Fitting an Antibody to an Acidic Protein Surface

A surface rich in aspartate and glutamate poses a chemical problem: its carboxylates are well solvated, and a binder must repay the cost of displacing their water while also fitting the nonpolar patches between them. The target here, a CBS domain-containing protein from Haloarculaceae, presented such a surface to an antibody Fv.

Target sequence: MTETAVEEIMTTPVLTVAPDETLSDAAWAMRDTAIKSVAVIDADCEPVGILTSTDFVQLAADDVDPSETTVEERMTTTVETIGPDATVSEAATYLLDSGFNHIPVVDGDVVGILTTTDILRHTASTAPA

Starting Fv: VH: EVQLVESGGGLVQPGRSLRLSCTASGFTVSHYFMDWVRQAPGKGLEWVAEIQSIFYDSHTEYAESVKGRFTISRDDSKSIVYLQMNSLRTEDTALYYCTRIVQLLSGRRTIYWMKVWGKGTTVTVSS VL: DIQMTQSPSSVSASVGDRVTITCRASQSISHVLNWYQQKPGKAPKLLIYKASSLFSGVPSRFSGSGSGTDFTLTISSLQPEDFASYFCQQTYSYPWTFGGGTKVEME

Predicted starting complex, target first:
């Protein structure tokens, strides 16, 4: 369990988007592809933020117009990333220490997002084993 | 450092087979869409085949001109992308490039481009 | 399949000239179009993605425009290093297709 690699349980696939895309277009793509997270990349293809389906719940609660709001206005700005080979234990420690609920998983480009929900789901699914 | 190195090209007679290899380093090859693009001498670029990342169930796509004759595959443990080319024809003569793909959402469409290219390996099909 | 028609096939130009290359898709591809530069003996390099966005490190003398079916790459003032072949590419739907290329050569 604790030797499980992040890439085995992380949220995938992840879409990539420019910061100036509208929240409406991001939501449409996430729904159309059934992908739950969007990595935000700059002109150099470097990760600058994350937007997840959970962020849209907050958007609705704040009564924000997604067609008039950009991804960069509501995205979580990332400070740290983790490699796909990192262990779930290492990732869990980071999320606990930082208070963040997600961390981008990077292998050159962003390849996924690991969330506290992903860790909990993994723990629940491996309990009988 | 991210690198793609193609190999396996050569001179073959029509109807024969070759397998091209693309050795990837500096990244996990199964995390990316990987494509083959070819260029006949003095001609333009032609997309040949793609294997999608493991996150898209490693689905494959082919140009109509090679469908049924070419097979793209990946060996994740060796970080190699293969192009098996069967029933080769003279029009398959080209420099074959291996490429790594980037995805970007824009205006409700996903845009793809070839960010990383190898130097290519030459296939010559002649009798 | 989406056909990409690129013109001209070649152009002779001098340093400092303005060069315009066009690319036409056989059906609408929105803005899902890339431009690549290829120098002799080298692999292609991305210049422009999503029709008009400059890739990192690409000089500002390059610009892209267009949407739908008609696209243009412009080099505002040709430099010696810009003598190369240029290709448009659509990735709107499989199979991905390239234009036939435009060779920009010294007059």
């Amino acid at each position: 369990m604790t030797e499980t690699a992040v890439e085995e349980i992380m949220t995938t696939p992840v879409l990539t988007v420019a910061p100036d895309e509208t929240l409406s277009d991001a939501a449409w793509a996430m729904r159309d592809t059934a992908i739950k997270s969007v990595a935000v990349i700059d002109a150099d293809c470097e990760p600058v933020g994350i937007l997840t389906s959970t962020d849209f719940v907050q958007l609705a609660a704040d009564d924000v117009d997604p067609s008039e709001t950009t991804v960069e206005e509501r995205m979580t700005t990332t400070v740290e990333t983790i490699g796909p080979d990192a262990t779930v234990s290492e990732a869990a420690t980071y999320l606990l220490d930082s208070g963040f609920n997600h961390i981008p998983v990077v292998d050159g480009d962003v390849v996924g997002i690991l969330t506290t929900t992903d860790i909990l789901r993994h723990t629940a699914s491996t309990a009988p084993a | 450092e991210v690198q793609l190195v193609e190999s396996g090209g050569g001179l073959v007679q029509p109807g024969r087979s070759l397998r091209l290899s693309c050795t990837a380093s500096g990244f996990t090859v199964s995390h990316y869409f990987m494509d083959w693009v070819r260029q006949a001498p003095g001609k333009g670029l032609e997309w040949v085949a793609e294997i999608q990342s493991i996150f898209y169930d490693s689905h494959t796509e082919y140009a109509e001109s090679v469908k049924g004759r070419f097979t793209i595959s990946r060996d994740d443990s060796k970080s190699i992308v293969y192009l098996q080319m069967n029933s080769l024809r003279t029009e398959d003569t080209a420099l074959y490039y291996c490429t790594r793909i980037v995805q970007l959402l824009s205006g409700r469409r996903t845009i793809y481009w070839m960010k990383v290219w190898g130097k290519g390996t030459t296939v010559t099909v002649s009798s | 399949d989406i056909q990409m028609t690129q013109s001209p096939s070649s152009v002779s130009a001098s340093v400092g000239d303005r060069v315009t290359i066009t690319c036409r898709a056989s059906q609408s591809i929105s803005h899902v179009l890339n431009w690549y530069q290829q120098k002799p003996g080298k692999a292609p390099k991305l210049l422009i993605y999503k029709a008009s966005s400059l890739f990192s490190g690409v000089p500002s003398r390059f610009s892209g425009s267009g949407s739908g079916t008609d696209f243009t790459l412009t080099i505002s003032s040709l430099q010696p290093e810009d003598f190369a072949s240029y290709f448009c590419q659509q990735t709107y739907s499989y199979p991905w297709t390239f234009g036939g290329g435009t060779k920009v050569e010294m007059e």

All structures and effects described came from computational prediction and may not match real binding. Numbering runs sequentially along each chain. Antibody residues are marked VH or VL, and unmarked residues belong to the target. Each round was compared with the parent, the best design up to that point.

Round 1. VH Arg108Thr made predicted binding weaker. In the parent, this CDR-H3 arginine formed a salt bridge with Asp25 and lay against Trp28, both on a target helix. The variant could not be placed reliably, but threonine presumably lacked the charge and reach to do either job. The arginine was kept.

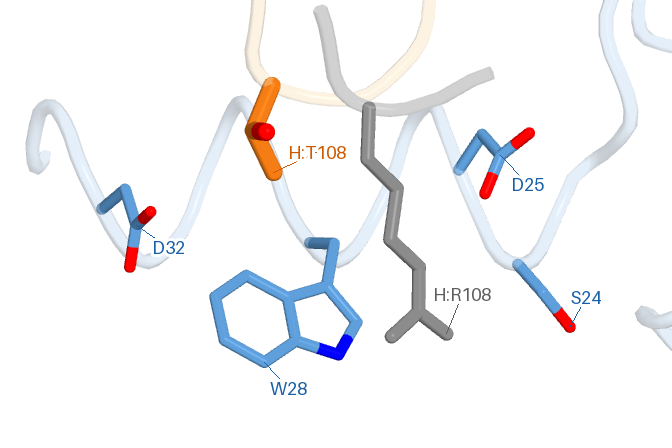
VH Arg108Thr near Asp25 and Trp28, with the old side chain gray, the new one orange and target residues blue. Throughout, dashed lines are the polar contacts of just the one model drawn; some don't hold up in repeat predictions, and the text doesn't count them.

Round 2. VH His31Thr was expected to weaken binding. The CDR-H1 histidine hydrogen-bonded to Glu7 and Asp107 while resting against Pro84 and Val111. No dependable model of the variant complex emerged. Threonine can form hydrogen bonds, but was probably too short to span the two carboxylates.

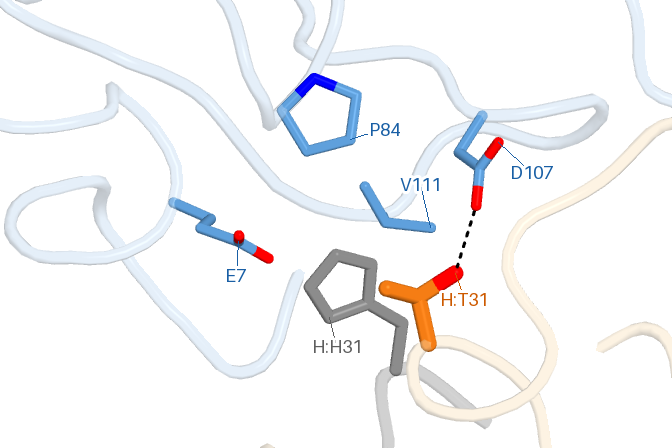
VH His31Thr among Glu7, Pro84, Asp107 and Val111.

Round 3. The VH His31Val variant was predicted to lose affinity. Valine might have suited Pro84 and Val111, but its side chain offered no hydrogen bond to either acid. With the binding geometry again uncertain, it could only be inferred that a small nonpolar group was not enough. The histidine stayed.

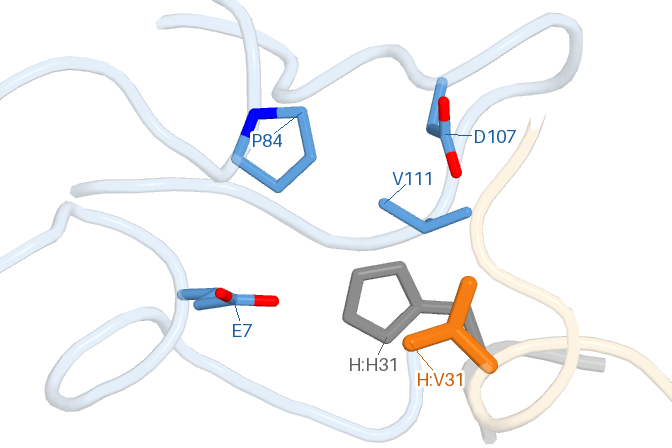
VH His31Val with Glu7, Pro84, Asp107 and Val111.

Round 4. Bearing VH Phe27Gln and VH Phe55Tyr, the Fv was predicted to bind more strongly. In CDR-H1, glutamine lay against Asp107 as phenylalanine had. In CDR-H2, tyrosine preserved the ring's contacts with Thr12 and Pro13 and also reached Met10, while VH His31 gained packing against Asp107. A more polar neighbor for the acid or broader aromatic contact could have helped, but this round did not separate them. Both substitutions were carried forward.

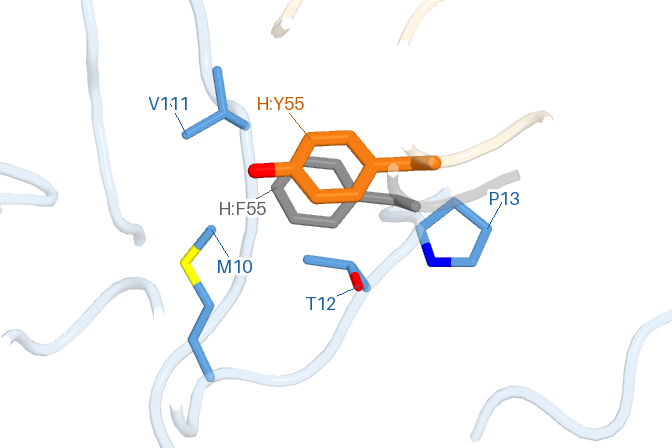
VH Phe55Tyr beside Met10, Thr12 and Pro13.

Round 5. For VH Thr28Ser with VH Lys115Ala, the takeaway was that predicted binding deteriorated sharply. The CDR-H1 threonine had bonded to Asp107 through its backbone, which serine could also do. The CDR-H3 lysine had paired with Asp109, hydrogen-bonded to the Asp44 backbone and touched Cys45. Its loss was the likelier cause, although the changes came together and yielded no trustworthy structure. Neither was kept.

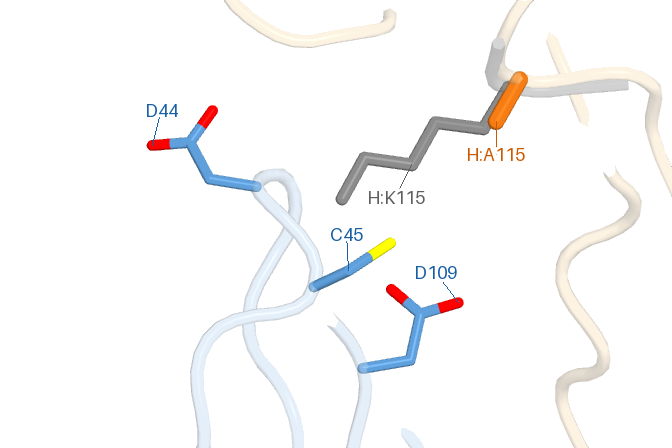
VH Lys115Ala near Asp44, Cys45 and Asp109.

Round 6. VL Tyr49Leu made computed binding essentially no different. This framework tyrosine only grazed Ala43, and leucine made no lasting contact. Elsewhere, VH Tyr32 exchanged packing against Asp109 for Val111, and VH Trp113 met Cys45. The framework ring appeared to contribute little, and the parent was retained.

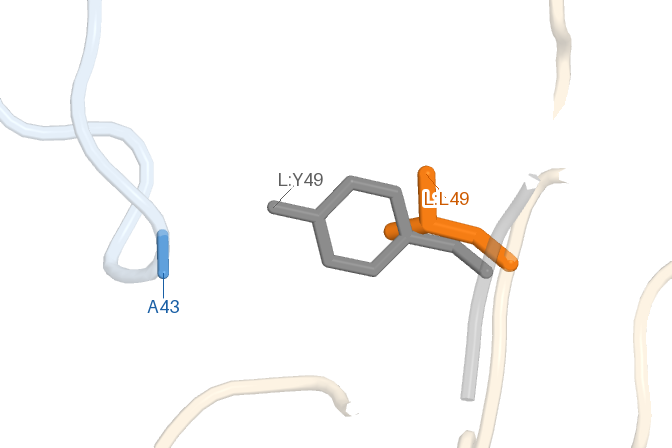
VL Tyr49Leu beside Ala43.

Round 7. VH Ser106Asn was expected to weaken binding. Either residue at this CDR-H3 position only brushed Glu21, and VH Tyr32 gained packing against Asp107. The contacts did not explain the decline, and serine remained.

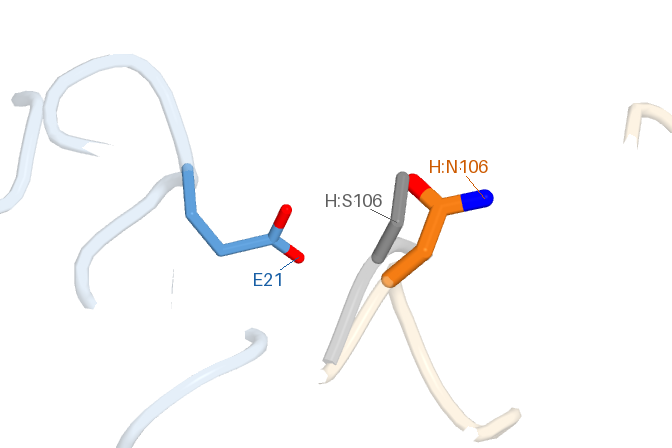
VH Ser106Asn next to Glu21.

Round 8. The VH His31Glu variant was predicted to lose a great deal of affinity. Glutamate still touched Val111, but gave up the hydrogen bonds to Glu7 and Asp107 and set a negative charge close to both. Repulsion plausibly explained why it fared worse than threonine or valine. A new hydrogen bond from VH Thr28 to Asp107 did not rescue it.

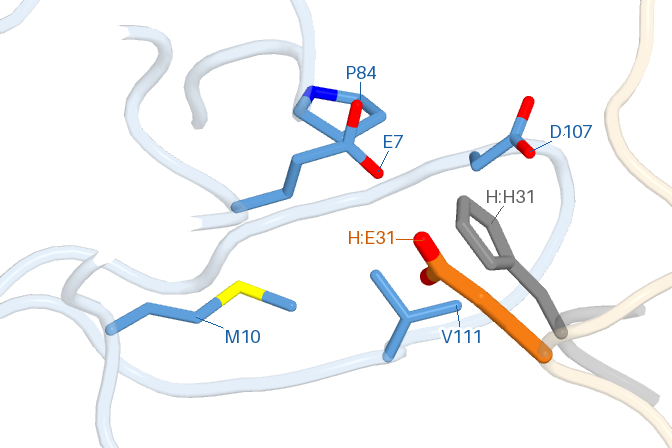
VH His31Glu amid Glu7, Asp107 and Val111.

Round 9. Bearing VH Leu105Ile, the Fv bound more strongly in the prediction. Both CDR-H3 residues made a main-chain hydrogen bond with the Thr16 backbone and nestled against Val17 and Ala29, while the contact of VH Gln27 with Asp107 loosened. No new contact accounted for the gain, though a β-branched residue may have favored an extended backbone beside the target strand. This variant became the parent.

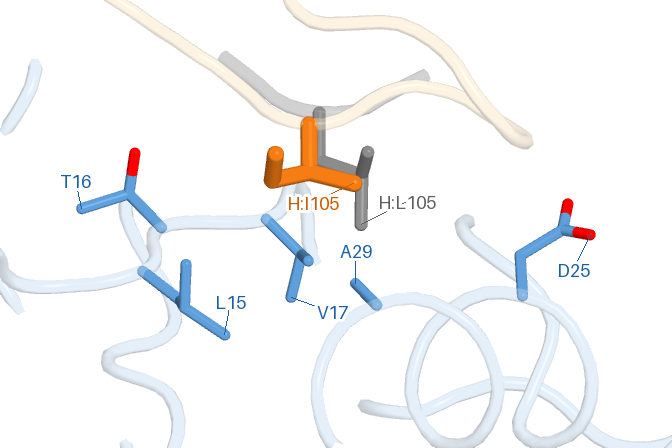
VH Leu105Ile against Thr16, Val17 and Ala29.

Round 10. The takeaway for VH Gln27Phe was that modelled binding deteriorated. Both side chains made only glancing contact with Asp107, and VH Ser106 even gained a hydrogen bond to Glu21, so the contacts left the cause unclear. The reversion did isolate a preference for glutamine in this background, and glutamine was kept.

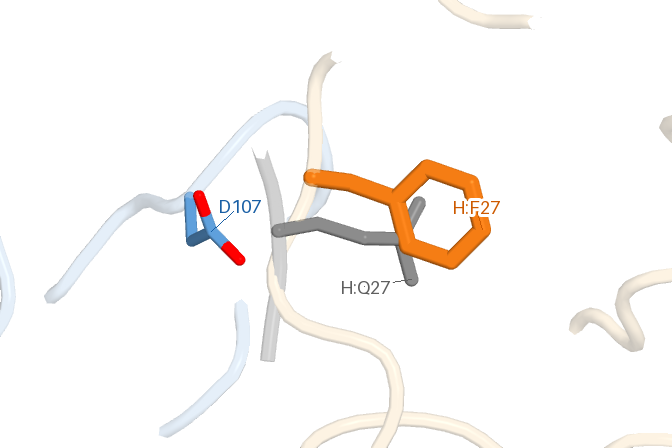
VH Gln27Phe near Asp107.

Round 11. VH Tyr32His made predicted binding stronger. The CDR-H1 tyrosine had hydrogen-bonded to the backbones of Asp107 and Asp109 and leaned on the latter residue. Histidine kept only the bond to Asp107, so added contact was not the reason. The smaller ring perhaps fitted this acidic loop at a lower cost in desolvation. It was carried forward.

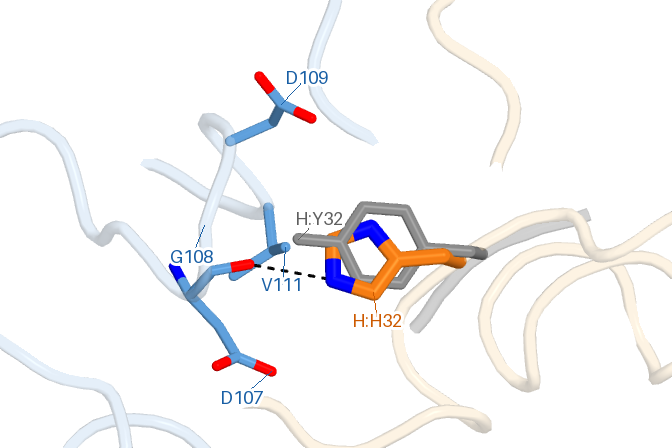
VH Tyr32His beside Asp107, Gly108 and Asp109.

Round 12. VH Leu104Phe with VH Ser106His was expected to weaken binding greatly. The CDR-H3 leucine had fitted against Thr16, Val17, Ala18 and Ile41, whereas phenylalanine lost Ala18 and Ile41. The new histidine packed against and hydrogen-bonded to Glu21, and VH Ile105 reached Leu15, but VH His31 lost Val111. A poor fit of the rigid phenyl ring was plausible, although neither change was tested alone. Both were dropped.

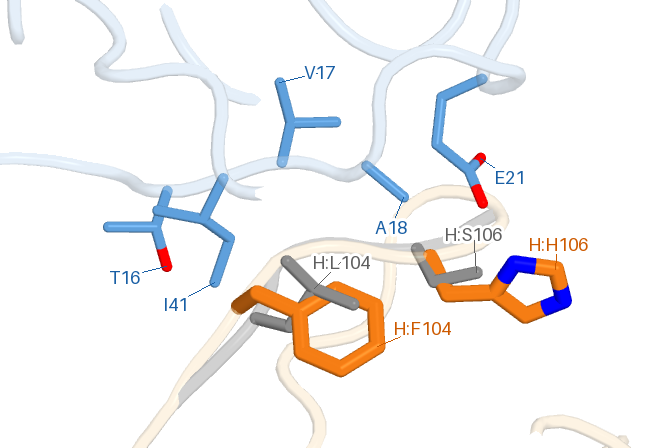
VH Leu104Phe and VH Ser106His near Val17, Ala18, Glu21 and Ile41.

Round 13. The variant with VH Thr28Ser and VH Ser30Lys was predicted to keep roughly the parent's affinity. Serine preserved the threonine's backbone hydrogen bond to Asp107. Lysine formed a salt bridge with Glu7 from a CDR-H1 position that had lacked any stable contact. With no net benefit, the pair was not adopted.

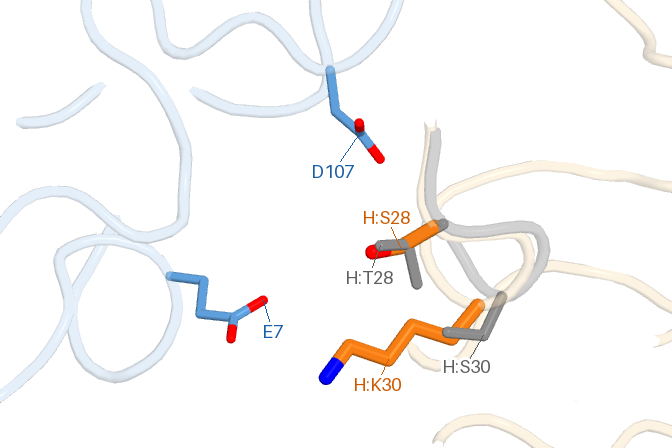
VH Thr28Ser and VH Ser30Lys with Glu7 and Asp107.

Round 14. Bearing VH His32Tyr and VH Gln103Pro, the Fv was predicted to bind far less strongly. Tyrosine kept the bond to the Asp107 backbone and regained packing against Asp109. In CDR-H3, the main-chain bond to Thr16 survived the proline, and VH Ile105 reached Leu15. Reversing round 11 accounted for some loss, but the size of the drop suggested a further cost from proline, possibly through loop strain. The parent stood.

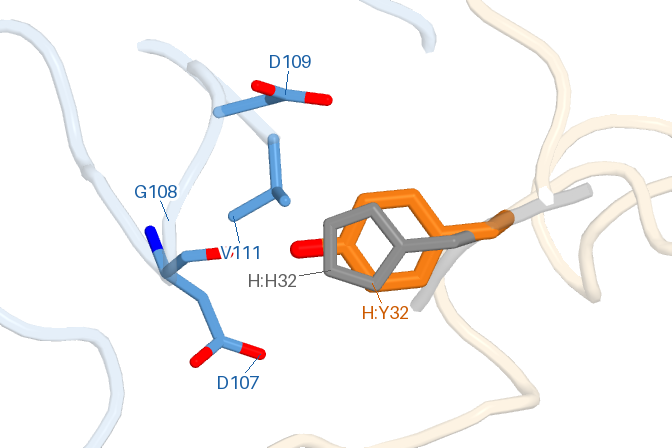
VH His32Tyr alongside Asp107, Gly108 and Asp109.

Round 15. The takeaway for VH Ser30Lys alone was that computed binding held steady. The salt bridge with Glu7 formed again, and VH Thr28 added a hydrogen bond to Asp107. The ion pair may only have repaid the cost of desolvating and ordering the lysine, which was not kept. Comparison with round 13 implied that VH Thr28Ser was nearly neutral, pointing again to VH Lys115Ala in round 5.

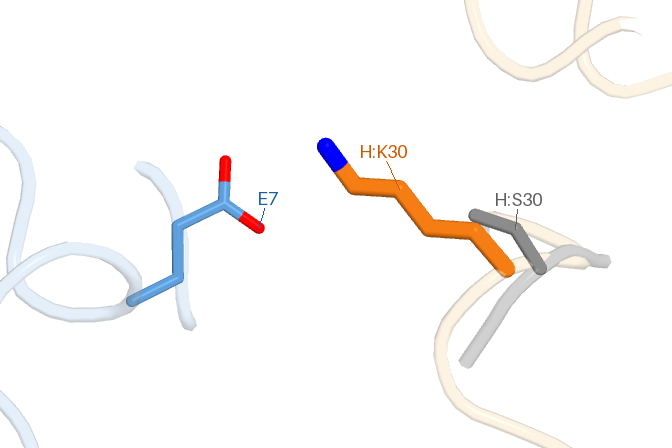
VH Ser30Lys near Glu7.

Round 16. VH Tyr55Phe with VH Val102Arg made predicted binding much weaker. Phenylalanine retained the contacts with Met10, Thr12 and Pro13. In CDR-H3, arginine kept valine's contact with Cys45 and added packing against Asp109 and a hydrogen bond to the Val110 backbone, while VH His31 lost its packing against Asp107. Crowding by arginine may have disturbed that region, but the missing tyrosine hydroxyl could not be excluded as a cause. Neither change was retained.

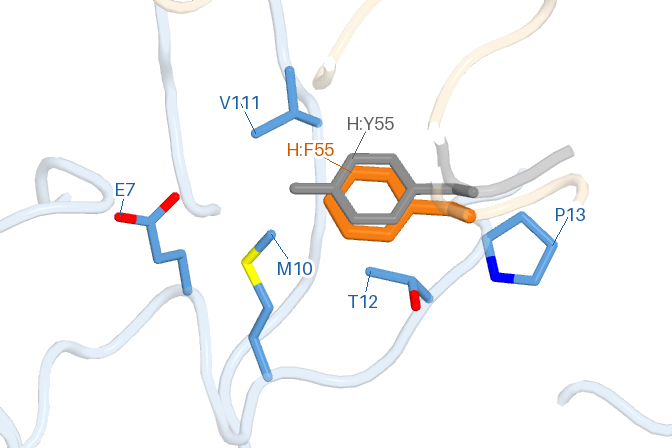
VH Tyr55Phe beside Met10, Thr12 and Pro13.

Round 17. VH Ile105Tyr was expected to leave binding about as it was. The main-chain bond with Thr16 and the contact with Ala29 persisted, while the ring exchanged Val17 for Leu15 and Trp28. One set of nonpolar contacts apparently compensated for the other, and isoleucine stayed.

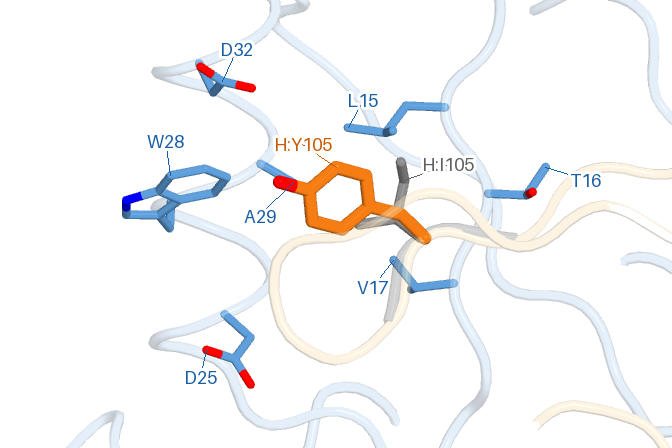
VH Ile105Tyr among Leu15, Val17, Trp28 and Ala29.

The best design overall was the parent established in round 11. It carried VH Phe27Gln, VH Tyr32His, VH Phe55Tyr and VH Leu105Ile, and was predicted to bind far better than the starting Fv, through a confidently modelled interface.

Final Fv: VH: EVQLVESGGGLVQPGRSLRLSCTASGQTVSHHFMDWVRQAPGKGLEWVAEIQSIYYDSHTEYAESVKGRFTISRDDSKSIVYLQMNSLRTEDTALYYCTRIVQLISGRRTIYWMKVWGKGTTVTVSS VL: DIQMTQSPSSVSASVGDRVTITCRASQSISHVLNWYQQKPGKAPKLLIYKASSLFSGVPSRFSGSGSGTDFTLTISSLQPEDFASYFCQQTYSYPWTFGGGTKVEME

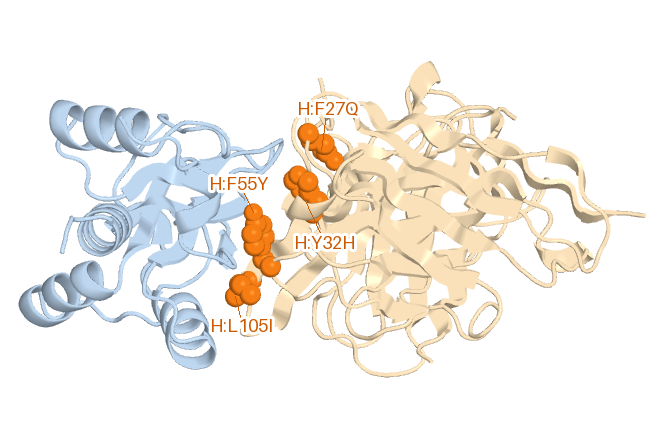
The final complex, with the target pale blue, the Fv pale orange and side chains that differ from the start as orange spheres.

On this target, the predictions favored hydrogen bond donors and positive charges at particular sites. The clearest case was VH His31, bridging Glu7 and Asp107, supported by histidine at VH 32 and glutamine at VH 27. Long basic side chains were favored at VH 108, against Asp25 and Trp28, and probably at VH 115, against Asp109. VH Arg100 with Asp109, VL Lys50 with Asp20 and VL Ser56 with Asp44 added polar contacts that were never varied.

Between the acids, the predictions favored well-fitted nonpolar contact: an aromatic ring at VH 55 over Met10, Thr12 and Pro13, isoleucine or tyrosine at VH 105 with its backbone paired to Thr16, and probably leucine at VH 104. They argued against small residues and especially an acid at VH 31, against asparagine at VH 106 and, less certainly, against extra bulk at VH 102 or VH 104 and proline at VH 103. Even on so acidic a surface, an additional salt bridge did not by itself improve predicted binding.